# Shaping a nanobody against a HicB-like antitoxin

The surface that the nanobody covers on its target, a HicB-like antitoxin domain-containing protein, comprises a small β-sheet, its connecting loops and an adjacent helix. The binder's CDR1 and CDR2 loops rest on the sheet, while CDR3 pairs with a strand and extends along the helix.

Target sequence: MHRFLVVIEKANNNYSAYSPDLPGCVATGSTREEAEKNIYEAIEMHVQGLLEDNLPIPESESFAEYVAIAEKSSTSSEVV

Starting binder sequence: EVQLVESGGGLVQAGGSLRLFCAASGFTVSDVIMAWLRQAPGKRREWVADILPSGRTRYADSVKDRFTISRDNAKNTVSLQMNSLKPEDTAIYFCARPNDGFLVIFPGGSSPGGYWGQGTQVTVSS

The predicted pose of the binder on its target:
Amino acid sequence: MHRFLVVIEKANNNYSAYSPDLPGCVATGSTREEAEKNIYEAIEMHVQGLLEDNLPIPESESFAEYVAIAEKSSTSSEVV
Amino acid sequence: EVQLVESGGGLVQAGGSLRLFCAASGFTVSDVIMAWLRQAPGKRREWVADILPSGRTRYADSVKDRFTISRDNAKNTVSLQMNSLKPEDTAIYFCARPNDGFLVIFPGGSSPGGYWGQGTQVTVSS
């Protein structure tokens, strides 16, 4: 099976979803869960279309990590 | 009703520039991902660029550093500035957005889930 990284970004009043390695598939949703469902369905349709047309499936080359950065713990924003 | 109207196409010499516009009605362009696509005669539809509600932009490698997608929320328009144009940029350019929460672009052009304009022709002569 094929695997693609999905990125979900919060906007003002909704969520946007896309895959860095699979252009032409984008989605939105009013909730994060809706955007997740919509981008999954979009990717599924796109990949099926590529397969039906005997076109190559893009390779998954994107990665995501969270990096934890400590902020100054003096909490100077709390000092009056 | 959702409508998208592209304009600004025309004939231009290689190395020249054009700016395309997409006038949207029936929705707010900053609420959804907006995309520019193109299709040359006898070729598959190609994704060119998109802009997310956050303002994040993405570009196909073939147009990176030559094309710029932007959005004017006050006018509810999306534009594509095309610089250093090449004959291979010749195509009908379409503005698109997701339908029912998604947009899928199949190379064969039978993609469900999108609203599309009628397109504007760009012709780059050598």

All structures and binding outcomes here are predictions, without experimental support. Numbering is sequential along each chain and follows no antibody scheme. Each candidate mutates the binder and is compared with the working design, the best so far.

## The sheet and the paired strand

The first candidate carries L52I/L103I. Leu52 rests on target Tyr18, while Leu103 touches target Val26 and pairs with its backbone. For this binder, the mutations are predicted to hinder binding. No reliable pose emerges, so contacts cannot explain the loss or assign it to either isoleucine.

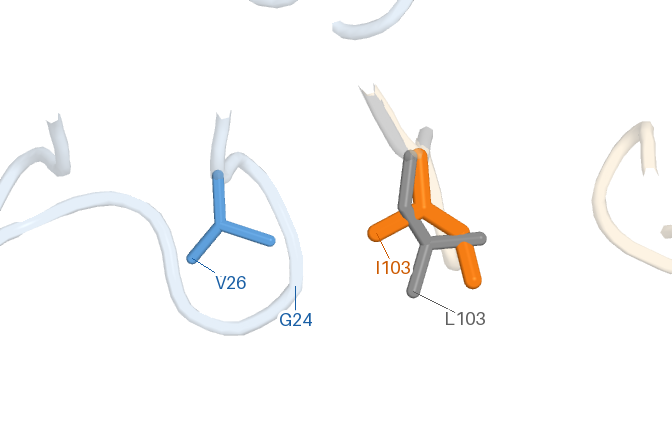
L103I near target Gly24 and Val26, with the old side chain gray, the new one orange and target residues blue. In every panel, a dashed line is a polar contact in that particular model; the text follows the consensus of the predictions, so the two can differ.

V104N replaces a valine lying against target Ala42, Met45 and His46. With it in place, predicted binding stays about level. Asparagine hydrogen-bonds to His46 and the Ala42 backbone, perhaps offsetting the lost nonpolar contact. The working design keeps valine.

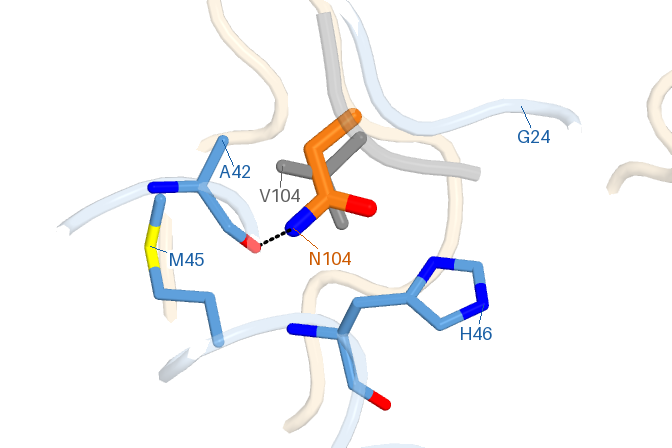
V104N with target Gly24, Ala42, Met45 and His46.

P53Q alters a proline touching target Ala11 and Ser16. The target is expected to be bound about as well as before. Glutamine keeps Ala11 and exchanges Ser16 for a hydrogen bond to target Asn14, an apparently even trade that is not adopted.

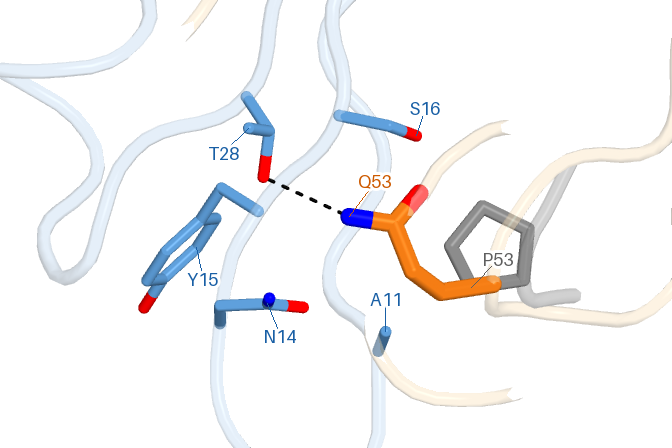
P53Q with target Ala11, Asn14 and Ser16.

In I105V/P112M, the original Ile105 touches target Gly24 and hydrogen-bonds through its backbone to Gly24 and His46, while Pro112 touches target Met45. The predicted consequence is strengthened binding, and both mutations are kept. Val105 retains both bonds but loses the packing. Met112 may fit Met45 more flexibly than proline, although neither mutation is tested alone.

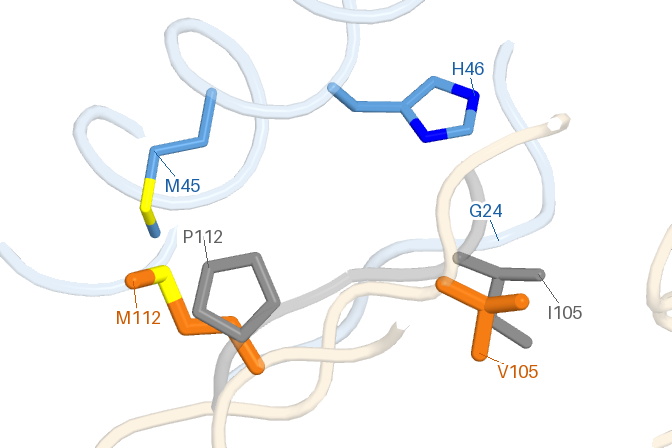
I105V/P112M with target Gly24, Met45 and His46.

P98S/V105I removes a proline resting on target Val26 and reverts the valine bonded to Gly24 and His46. The pair is modelled as roughly binding-neutral and is set aside. Ser98 finds no lasting partner and Ile105 keeps only the Gly24 bond, suggesting that the proline's contact is dispensable.

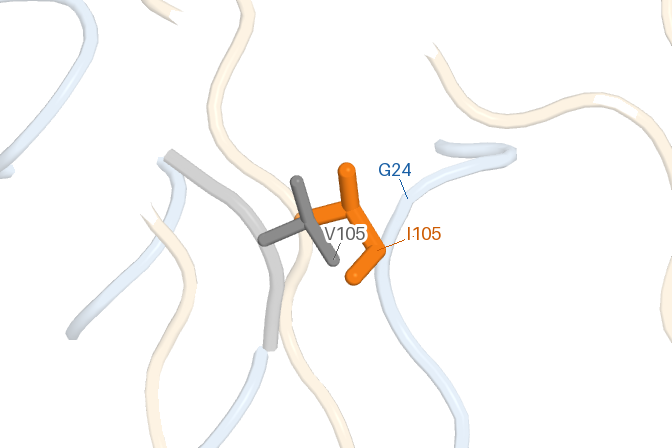
V105I beside target Gly24.

## Where the sheet meets the helix

F102G/P107L changes Phe102, which spans target Ala27, Ala42 and Met45, and Pro107, which meets target Leu50 and Leu55. With both in place, predicted binding falls. Gly102 only grazes the target, Leu107 shifts to target His46, and backbone bonds to target Val26 and Thr28 disappear. Loosened strand pairing is a plausible cause, to which either mutation may contribute.

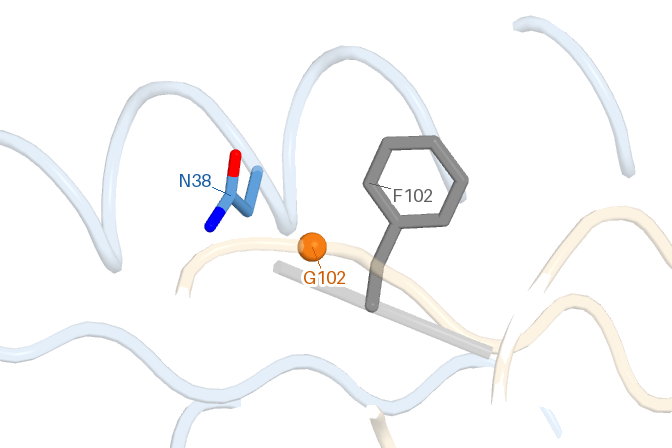
F102G near target Asn38, with the old binder laid onto the new pose.

F102I changes only the phenylalanine bridging strand and helix. The target is expected to be bound less well than by the working design. Isoleucine reaches target Asn38, Ala42 and Met45 but misses Ala27, so in this setting the ring may fill the junction better.

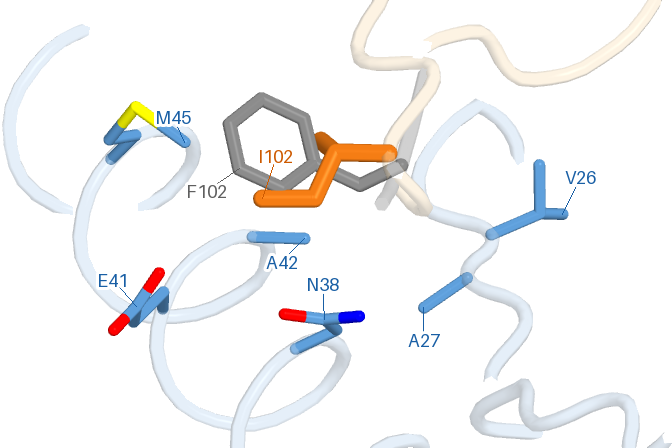
F102I with target Ala27, Asn38, Ala42 and Met45.

G101K adds a side chain to a glycine whose backbone pairs with target Thr28. The computed consequence is stronger binding, and the lysine is carried forward. It preserves the pairing, lies against target Asn38 and forms a salt bridge with target Glu41, probably helping by tying the binder to both strand and helix.

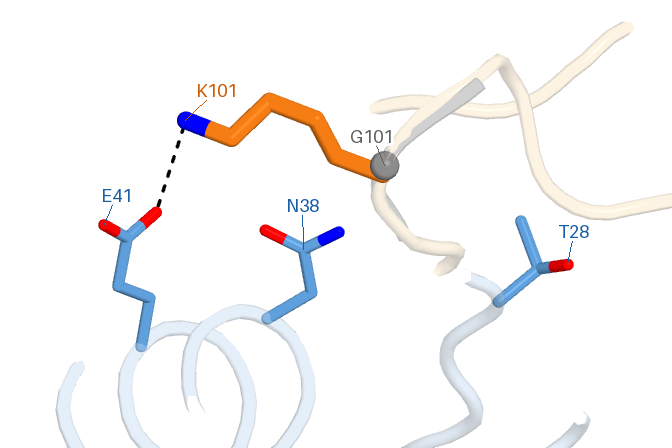
G101K with target Thr28, Asn38 and Glu41.

L52R/L103D puts charges in place of the leucines that meet target Tyr18 and Val26. For this binder, the pair is predicted to hinder binding severely. No dependable pose is found. Burying charge against these largely nonpolar residues could be costly, but there are no contacts to confirm it.

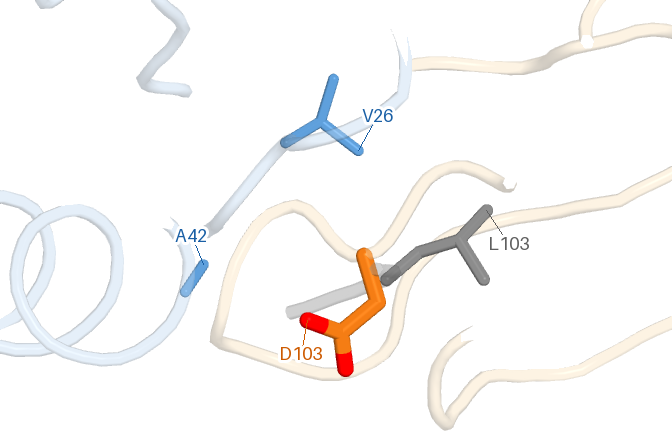
L103D near target Val26 and Ala42, with the variant laid onto the earlier design's pose.

## The helix face and the neighbouring sheet

G113H replaces a glycine that has no persistent contact with the target. With histidine in place, predicted binding rises, and the working design adopts it. His113 takes over target Met45 from binder Met112, while binder Phe102 and Leu103 gain packing. The ring probably offers a broad surface for the target's methionine.

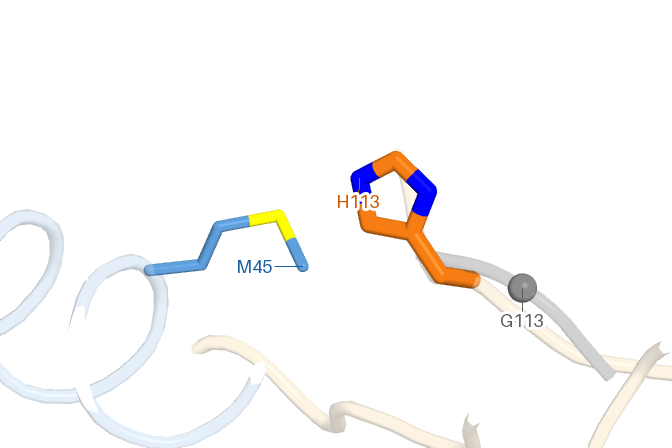
G113H beside target Met45.

P53G removes the proline ring from target Ala11 and Ser16. The target is expected to be bound about equally well, and proline stays. The glycine backbone hydrogen-bonds to Ser16 while binder Arg58 loses its bond to target Ser19, so gains and losses may cancel.

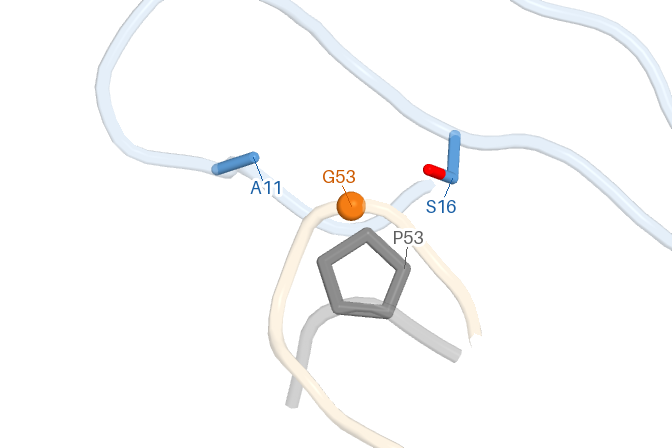
P53G with target Ala11 and Ser16.

P98E/F106T replaces Pro98, now only brushing target Val26 and Thr28, and Phe106, which lies on target Met45 and His46. The predicted result is strengthened binding, and both mutations are retained. Glu98 touches and hydrogen-bonds to Thr28, while Thr106 sits against target His46 and Gly49. The new polar bond, a more compact fit on the helix, or both may be responsible.

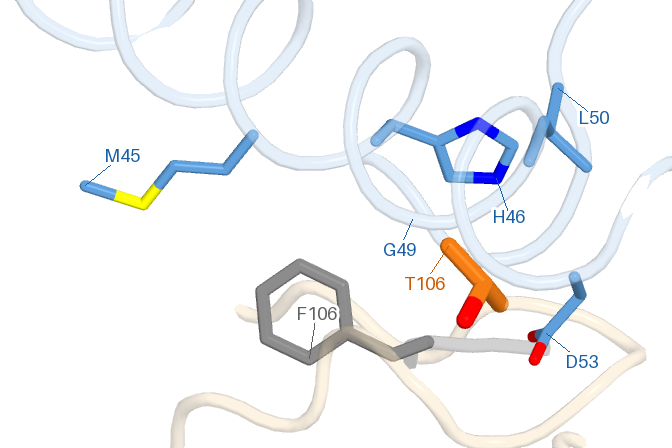
F106T with target Met45, His46 and Gly49.

## The end of the helix and the paired strand

V105S/G109R alters two residues that bond through their backbones, Val105 to target Gly24 and Gly109 to target Asp53. With both in place, predicted binding falls sharply. Ser105 keeps its bond and Arg109 forms a salt bridge with Asp53, but binder Ser110 loses contacts with Gly49 and Asp53. Serine may support the paired strand less well than valine or isoleucine, though its effect is not isolated.

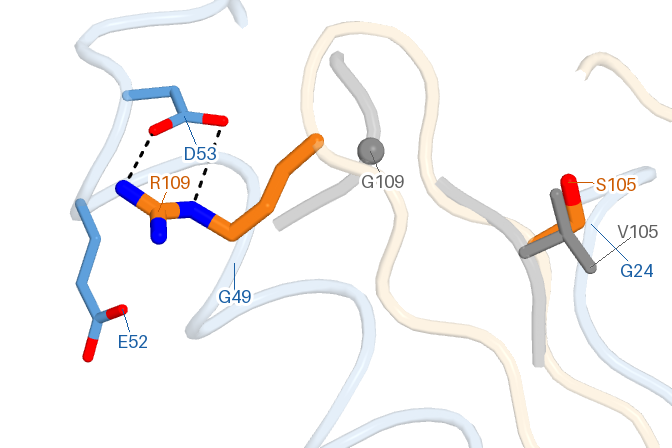
V105S/G109R with target Gly24, Gly49, Glu52 and Asp53.

F102G/G109S replaces the ring on target Ala27, Ala42 and Met45, together with the glycine bonded to Asp53. The target is expected to be bound far worse than by the working design. Gly102 takes over the target Thr28 bond from binder Lys101, and Ser109 merely skims Met45. An emptied junction between strand and helix probably contributes, as may the lost Asp53 bond.

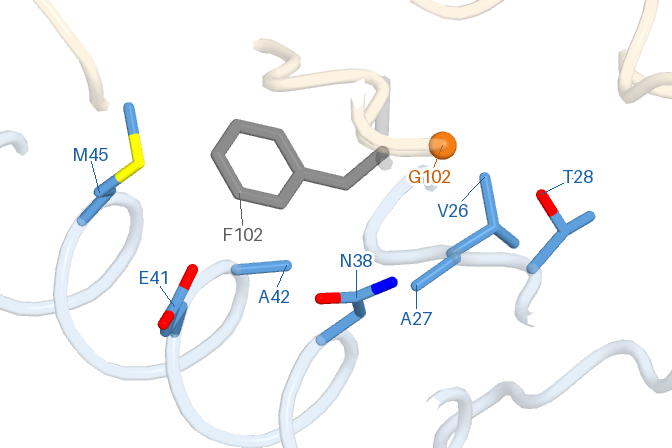
F102G with target Ala27, Thr28, Ala42 and Met45.

F102V/G109R revisits the same two residues and their contacts. The modelled consequence is roughly preserved binding, and the working design is unchanged. Val102 meets target Asn38 and Ala42, Arg109 keeps the backbone bond to Asp53, and binder Lys101 moves its salt bridge from target Glu41 to Glu34. The ring thus seems replaceable in some settings, although the contacts do not show why this pair fares better than F102I.

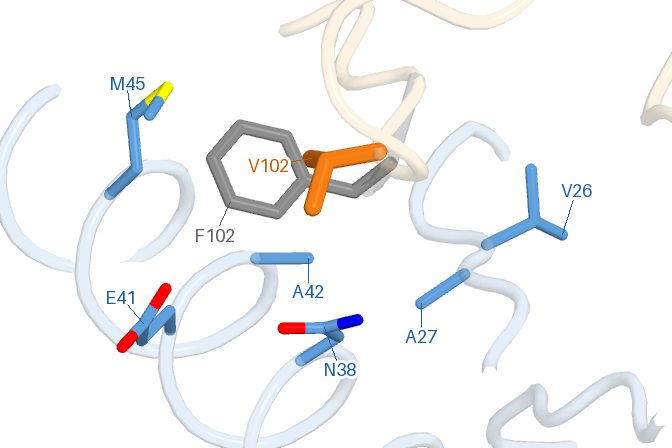
F102V with target Ala27, Asn38, Ala42 and Met45.

K101S/G109K exchanges the lysine engaging target Thr28, Asn38 and Glu41, and again the glycine bonded to Asp53. For this binder, the pair is predicted to hinder binding. Both backbone bonds survive, but Ser101 reaches neither Asn38 nor Glu41. Losing that link to the helix is the likely cause, consistent with G101K, though Lys109 may contribute.

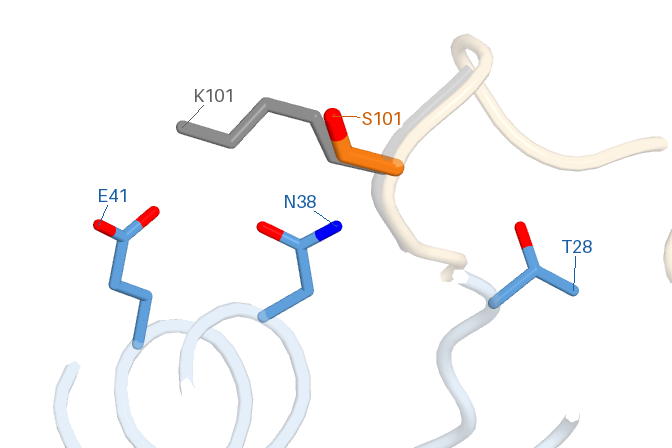
K101S with target Thr28, Asn38 and Glu41.

I33V shortens a CDR1 side chain that covers target Val26, Ala27 and Thr28. With valine in place, computed binding stays about level, and isoleucine is kept. Val33 touches only Val26, suggesting that the other two contacts add little.

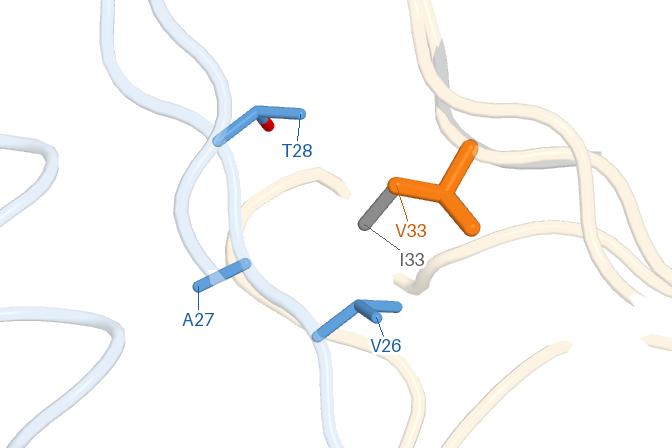
I33V with target Val26, Ala27 and Thr28.

## The interface as a whole

The best design carries P98E/G101K/I105V/F106T/P112M/G113H. It is predicted to bind far better than the starting nanobody, and its interface is modelled with confidence.

Final binder sequence: EVQLVESGGGLVQAGGSLRLFCAASGFTVSDVIMAWLRQAPGKRREWVADILPSGRTRYADSVKDRFTISRDNAKNTVSLQMNSLKPEDTAIYFCARENDKFLVVTPGGSSMHGYWGQGTQVTVSS

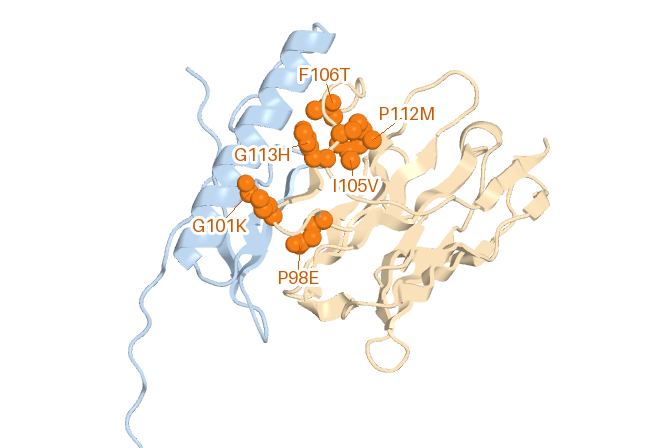
The final complex, with the target pale blue, the binder pale orange and side chains that differ from the start as orange spheres.

The predictions favor a CDR3 whose backbone at positions 101, 103 and 105 pairs with target Thr28, Val26 and Gly24. Its preferred side chains are largely nonpolar: phenylalanine at 102, leucine at 103, and valine or isoleucine at 105. On the sheet, binder Leu52, Arg56 and Arg58 cover target Tyr18, and Ser54 and Arg56 engage target Glu9, although only Leu52 among these is varied.

The clearest predicted gains come from giving glycine positions side chains that reach the helix, namely lysine at 101 for target Glu41 and histidine at 113 for target Met45. Glutamate at 98 with threonine at 106 is favored as a pair, as is valine at 105 with methionine at 112. Binder positions 33, 53 and 104 tolerate the alternatives tried, and Gly109 and Ser110 hold target Asp53 without needing a positive charge.

The predictions disfavor isoleucine at 102 and, on the evidence of paired mutations only, glycine at 102, serine at 101 or 105, and joint replacement of Leu52 and Leu103 by isoleucines or charged residues.